Biochemist: The target is a TatD hydrolase from Caldisphaera, possibly just one domain. What is the site like?

Structural biologist: Helices and loops, mixing hydrophobic and charged side chains. All structures and effects here are computed, with no experimental confirmation.

Biochemist: The target reads: MKFADAHSHINPIKGMGYKISEKFKSNGGWFISYVSASPWDYFDNFNGFESYRKMIEYQIKECKKSNEIGIKTVCIAGFHPEDIDFLIDKIKMSPSSVLNLGLKVIEYESNLCKDGILYGIGEVGRQHYKTMPERVAISQIILEKAFEYAKDYDCMIHMHLENADIDTVKIIDYNVNKANINNKRKIVFHHAKPSMLIEINNLGYSSTVYGIDEVLNFVLYSLPPIFMIESDFPDNPAYKKVVYPWELPTKIAEISKKFNLSEEYLYRVNIDNIKQSYGIEP

The starting minibinder reads: GPDGPIDLGERIRELIALAIKLIPEYPLDIADYERSVATLKVKDVDDPDDSIEEKLEKQRQRVIQKPWFIAMLLDFIGVAIRVYLER

Predicted complex (target, then binder):
């Protein structure tokens, strides 16, 4: 059986970089999606837009190396809603400056997507914790702009959102319909709670679930194969409790034996759903 | 990041309070929550008597000053309230 990781990060400066893909491939991995981190994960100093551009440039090079290894790899870059809080609280930027920066960053990424260098824009979305309302509003403006680019250039979107169950899904559906996006399978609810998965699928969207035992035991036992699986690996040794991409095959194989899952079920989760969402097959 | 579910009602309330702060003549508070939903649903962002062209120009002028941020905020609030009440 071949295994996919629908959402991982990559950091060649502080982490493993493209060597993640070597270890994933040798453990049965066939596909990995690398999504941008934040500039302070890469660099000790922050120089505004230039720090985002440099980080994305490093990531793109790592994605090329990953593809050369022979694992199917896509590269996605965004402007994380949590970046807004960090930029205001730690970097001491004004909210209006953060909005302008975020819009500039996603415009840059949208042009890379139009040119075929990035596969999509992500993460974008809304904070999943309580924060100041102006910060939520900024994240929403950036998210809606990202939907415009997804419409214009047929870019994939990976979303980071609050956990408000069905209401979260319905709010996004309003936003996507307003943007007239045709291919909803390219709009991905990243790290989705299991309670949201059926509604996401019924509305034609894609979802990933976090690859921890608790989540995997529940979704693989309880639900039809309507989701993709991710590690959400930060590729940064500062993070302690992580899921590694190469752990996913072992975890899934164990749970598959436990619940006597069919080869068809696993093929749909690891291959068909990737094809429907990313348009990529082994 | 911090864990736990988000109280969508509280988030909507805080966004309404922000809108009131940014547009002092806007008559929103918690007591107006349900009235503002009815108002947003029936009333366009602009004057309902405006032609399509007049609505577009008013929207453009609002974006040029500070209203682009407010326009997006009001749109989000309207969508979120509608979803919340239809569940």
């Amino acid at each position: 059986m071949k295994f996919a990781d629908a959402h991982s990060h990559i950091n060649p400066i502080k982490g493993m970089g493209y060597k993640i893909s070597e270890k994933f491939k040798s453990n049965g991995g066939w596909f990995i999606s690398y999504v941008s981190a934040s500039p302070w994960d890469y660099f000790d100093n922050f120089n505004g837009f230039e720090s985002y551009r440099k980080m994305i440039e490093y990531q793109i090079k790592e994605c090329k190396k990953s593809n050369e290894i022979g694992i199917k790899t896509v590269c996605i870059a965004g402007f994380h809603p949590e970046d807004i809080d960090f930029l205001i609280d730690k970097i001491k930027m004004s909210p209006s400056s953060v909005l302008n920066l975020g819009l500039k960053v996603i415009e840059y990424e949208s042009n890379l997507c139009k040119d075929g260098i990035l596969y999509g824009i992500g993460e974008v979305g809304r904070q999943h914790y309580k924060t100041m309302p102006e910060r939520v509003a900024i994240s929403q403006i950036i998210l809606e702009k990202a939907f415009e680019y997804a419409k214009d250039y047929d870019c994939m979107i990976h979303m980071h959102l609050e956990n408000a169950d069905i209401d979260t899904v319905k709010i996004i559906d309003y936003n996507v319909n307003k943007a007239n996006i045709n291919n909803k399978r390219k709009i991905v609810f990243h790290h989705a709670k299991p309670s949201m998965l059926i509604e996401i699928n019924n509305l034609g969207y894609s979802s990933t679930v976090y690859g921890i035992d608790e989540v995997l035991n529940f979704v693989l036992y309880s639900l039809p194969p309507i989701f993709m699986i991710e590690s959400d690996f930060p590729d940064n040794p500062a993070y302690k409790k992580v899921v590694y991409p190469w752990e996913l095959p072992t975890k899934i194989a164990e749970i598959s034996k436990k619940f006597n899952l069919s080869e068809e079920y696993l093929y749909r989760v690891n291959i068909d759903n990737i094809k429907q969402s990313y348009g990529i097959e082994p | 990041g911090p864990d736990g579910p988000i109280d969508l009602g509280e988030r909507i309330r805080e966004l309404i309070a922000l809108a009131i702060k940014l547009i002092p003549e806007y008559p929103l508070d918690i007591a107006d929550y349900e009235r503002s939903v009815a108002t947003l649903k029936v009333k366009d962002v602009d004057d309902p008597d405006d032609s399509i062209e007049e609505k577009l120009e008013k929207q453009r002028q609002r974006v040029i000053q500070k209203p682009w941020f407010i326009a997006m905020l009001l749109d989000f609030i309207g969508v979120a309230i509608r979803v919340y009440l239809e569940r």

What do the binder replacements L15Q, D75L and V83A do?

Structural biologist: The start has no reliable pose, so these helical residues have no known partners. The candidate scores below it and also lacks a pose.

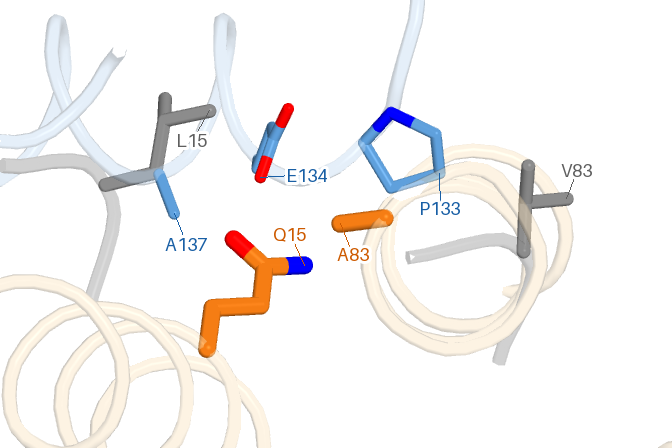
V83A and L15Q near target Pro133, Glu134 and Ala137, with old side chains gray, new ones orange and target residues blue. Here and below, any dashes link polar atoms that lie close in one sampled model; the text counts only contacts that most of the models share.

Biochemist: And G1F, R82F and R87Y?

Structural biologist: Arg82 is in helix 2, the others at the ends, all without known contacts. Predicted binding is weaker, with no settled pose to explain why.

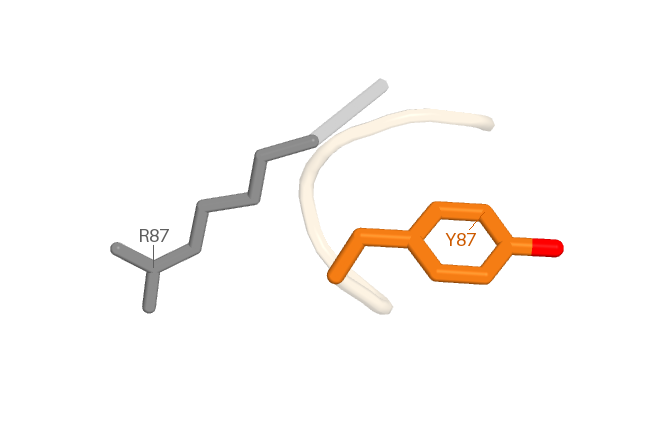
R87Y, with no target residue close enough to draw.

Biochemist: What about W68F and A80L, in helix 2?

Structural biologist: Neither has an established partner. The pair gives a large predicted gain and becomes the current lead. Phe68 rests against target Ile141, and Leu80 against Ile171. Both plausibly suit this hydrophobic surface, though neither can be credited alone.

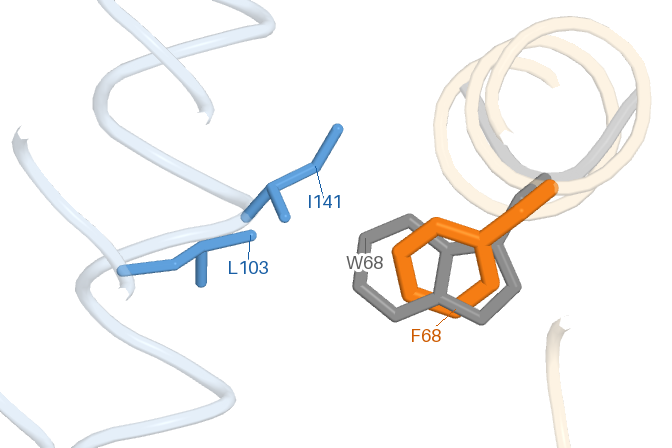
W68F beside target Leu103 and Ile141.

Biochemist: Next, E10Y, L40Y and F76I?

Structural biologist: Glu10 forms a salt bridge with target Lys130, Leu40 grazes Leu103, and Phe76 lies against Arg126 and Gln140. The candidate scores far below the current lead and loses its pose. Removing the charge or the aromatic ring could be responsible.

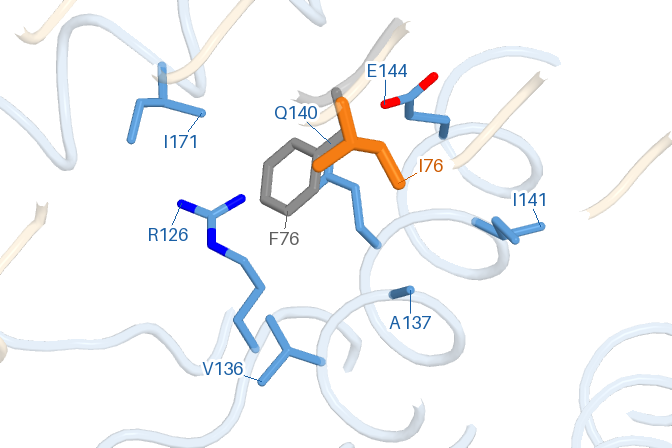
F76I among target residues including Arg126 and Gln140.

Biochemist: And R87Y alone?

Structural biologist: The terminal Arg87 pairs with target Asp167. The replacement is much less likely to bind, by the model. No dependable pose remains, probably because neutral tyrosine cannot keep that salt bridge.

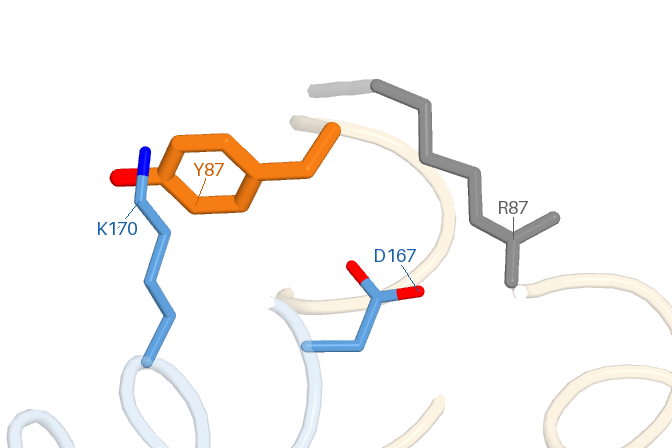
R87Y near target Asp167 and Lys170.

Biochemist: What does L73R do?

Structural biologist: Leu73, in helix 2, only brushes target Ala137. Predicted binding is far weaker, and the pose becomes uncertain. So light a contact hardly explains that; perhaps a long, charged side chain disturbs the surrounding nonpolar packing.

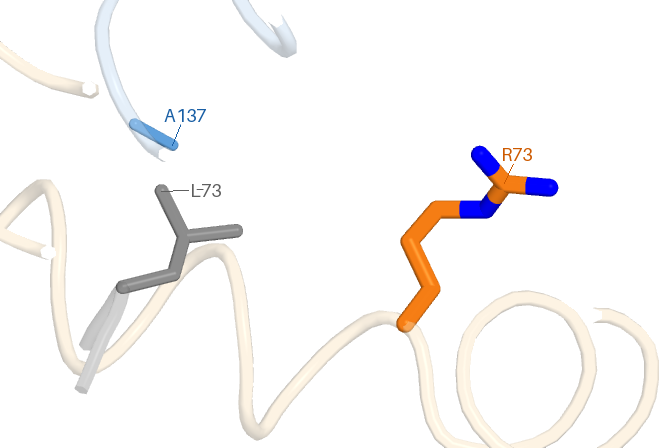
L73R overlaid on the earlier pose beside target Ala137.

Biochemist: How about E10D with E14I, in helix 1?

Structural biologist: Both glutamates form salt bridges with target Lys130, and Glu14 also touches Pro133. This is a large predicted loss, leaving no trustworthy pose. Aspartate may be too short to reach the lysine, and isoleucine has no charge to offer it.

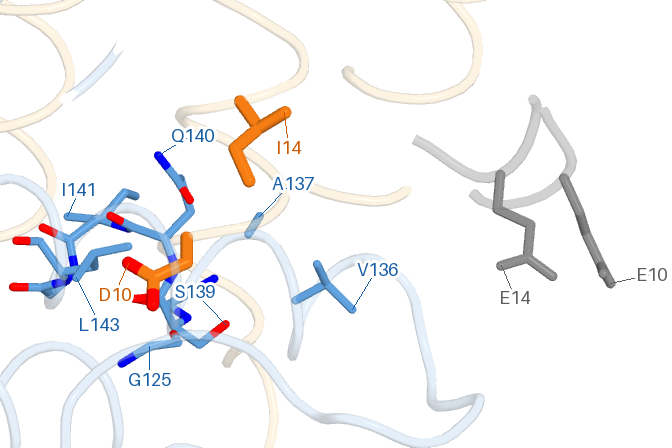
E14I and E10D overlaid on the earlier pose, with target residues including Val136, Ala137 and Gln140.

Biochemist: Then P24L, Y26F and A38K?

Structural biologist: These helix 1 residues have no consistent target contact. The change is computed to be favorable and becomes the current lead. The new residues make no lasting contact either, but binder Phe69 gains packing with target Leu99 and Ile138. Binder Arg62 loses target Ser96, and binder Arg82 its hydrogen bond to Tyr174. The effect looks indirect; removing a proline may steady the helix.

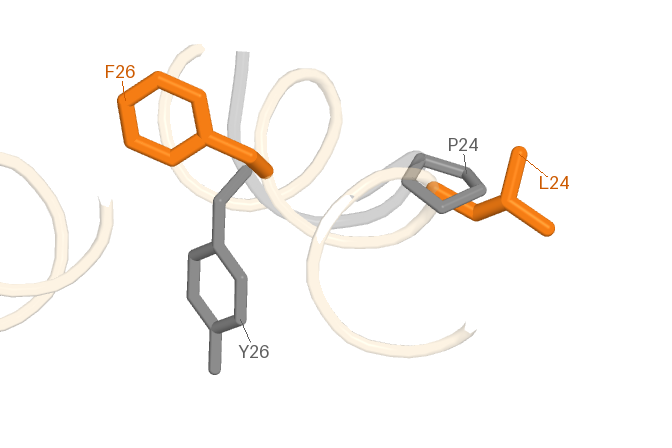
P24L and Y26F, with no target residue within drawing range.

Biochemist: And L40G?

Structural biologist: Leu40, in the loop between the helices, now has no regular partner. Predicted binding is stronger, and this candidate becomes the current lead. Gly40 makes no persistent contact, but binder Asp46 gains hydrogen bonds to target Ser94 and Ser97, and binder Arg62 regains Ser96. Glycine's flexibility may let the loop settle.

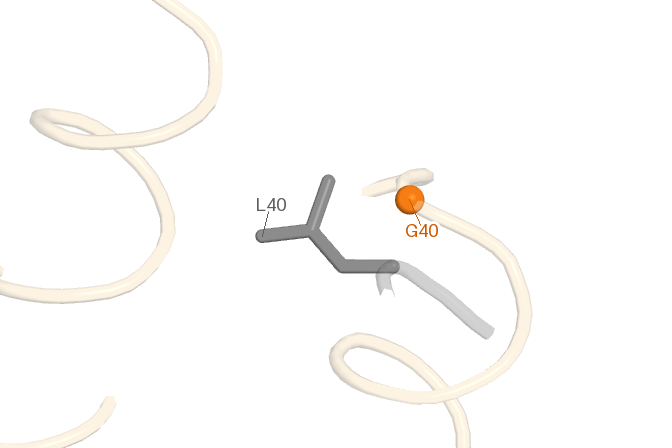
L40G, with no target residue near enough to show.

Biochemist: What happens with L15D and D46S?

Structural biologist: Leu15 sits against target Pro133, while Asp46 hydrogen-bonds to Ser97 and to Ser94, including its backbone. The pair is computed to be strongly unfavorable, with no credible pose. A charge likely suits the proline poorly, and serine may not replace the carboxylate's bonds.

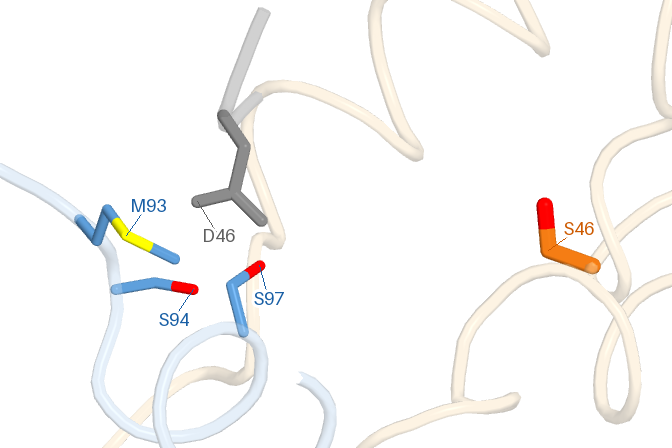
D46S overlaid on the earlier pose near target Met93, Ser94 and Ser97.

Biochemist: And F69V, F76Y and R82N, along helix 2?

Structural biologist: Phe69 nestles among target Leu99, Ala137, Ile138 and Ile141. Phe76 meets Arg126 and Gln140, and Arg82 leans on Tyr174. The candidate scores below the current lead. Val69 retains only Ile141. Tyr76 keeps Gln140 and hydrogen-bonds to Arg126, and Asn82 hydrogen-bonds to Tyr174. Those bonds apparently do not offset the lost hydrophobic packing.

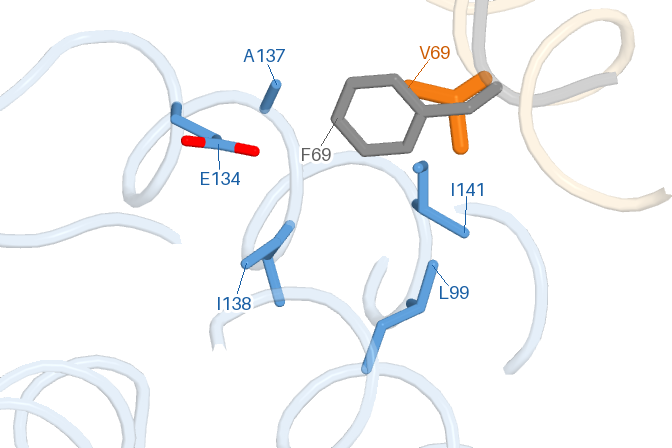
F69V amid target Leu99, Glu134, Ala137, Ile138 and Ile141.

Biochemist: What of D46E with V79M?

Structural biologist: Asp46 holds the target serines, and Val79 contacts target Ile171 and Tyr174. Predicted binding is about the same, so the current lead stays. Glu46 bonds to both serines and packs against Ser94, but misses its backbone. Met79 keeps valine's partners and adds Asn175. Binder Phe76 gains target Val136, while binder Met72 loses Glu144. Similar chemistry seems tolerated at both positions.

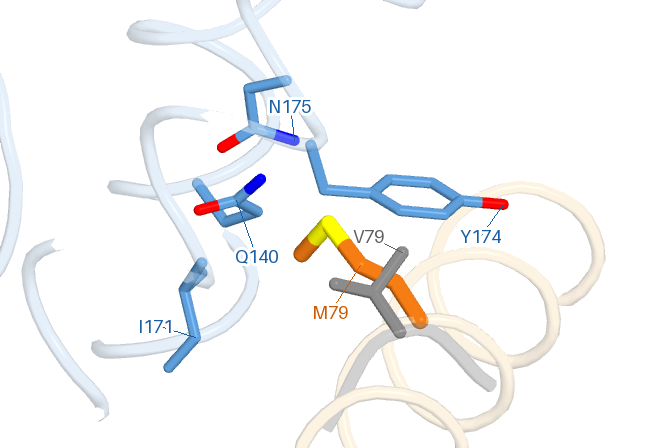
V79M near target Gln140, Ile171, Tyr174 and Asn175.

Biochemist: And L18I, D46A and L73I?

Structural biologist: Leu18 covers target Pro133 and Glu134, Asp46 bonds to the serines, and Leu73 skims Ala137. The result is a large predicted loss. Ile18 keeps only Pro133, Ile73 packs against Ala137, and Ala46 lets go of the target. The missing hydrogen bonds are a likely cause, though they are not isolated.

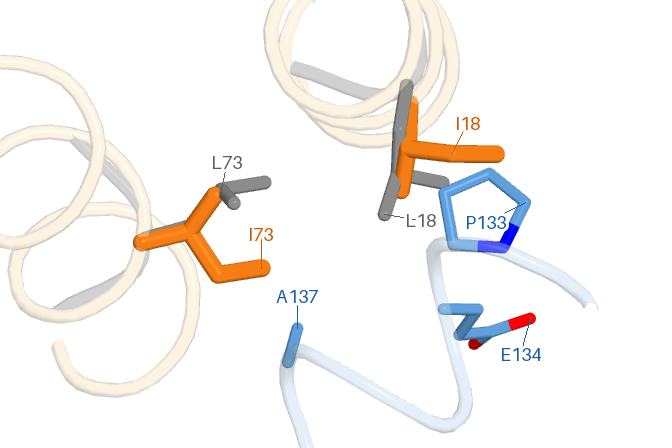
L18I and L73I beside target Pro133, Glu134 and Ala137.

Biochemist: What about G4Y, P5L and F68D?

Structural biologist: Gly4 and Pro5, in the opening loop, lightly touch target His128 and Asn163 respectively, and Phe68 now just grazes Ile141. This candidate is far less likely to bind, by the model, and has no clear pose. Those slight contacts explain little; a charge near Ile141 or a reshaped loop might be responsible.

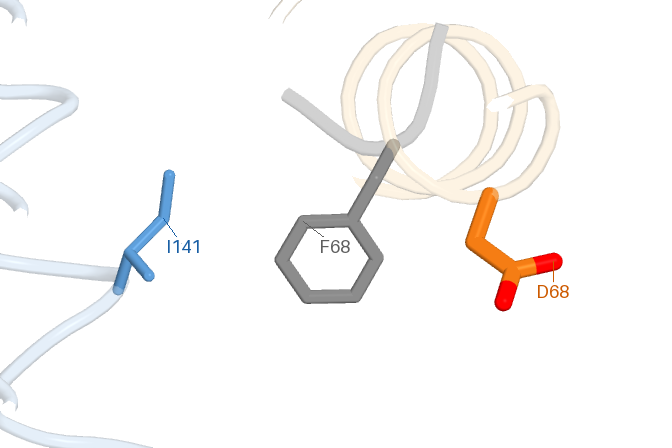
F68D overlaid on the earlier pose beside target Ile141.

Biochemist: Which design comes out best?

Structural biologist: The one carrying W68F, A80L, P24L, Y26F, A38K and L40G. It scores far above the start, with a confidently predicted interface: GPDGPIDLGERIRELIALAIKLILEFPLDIADYERSVKTGKVKDVDDPDDSIEEKLEKQRQRVIQKPFFIAMLLDFIGVLIRVYLER

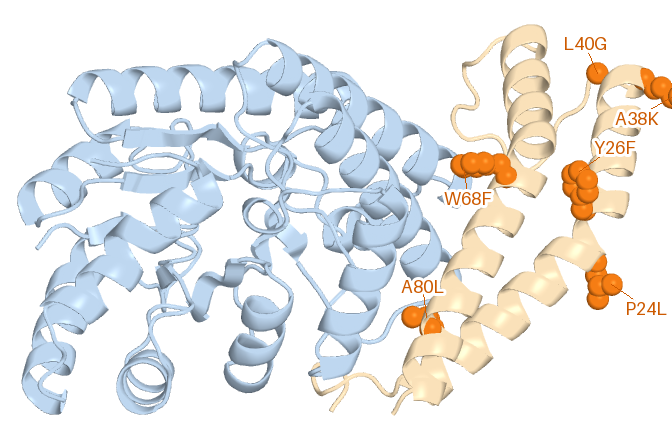
The final complex, target pale blue and binder pale orange, with side chains that differ from the start as orange spheres.

Biochemist: So what does this target want?

Structural biologist: The predictions favor a hydrophobic face on binder helix 2. Phe69 fills the patch around target Leu99, Ile138 and Ile141, Phe76 lies against Arg126 and Gln140, and Val79, Leu80 and Val83 gather on Ile171. From helix 1, Leu15 and Leu18 cover target Pro133.

Around these, the predictions favor matched polar partners: binder Glu10 and Glu14 for target Lys130, binder Arg87 for Asp167, and an acidic side chain at binder position 46 for Ser94 and Ser97, with glycine at 40 in that loop.

They disfavor arginine at binder position 73 and tyrosine at 87. With less certainty, because the replacements come in groups, they also argue against charges at 15 and 68, shrinking Phe69, and shortening or neutralizing the glutamates facing target Lys130.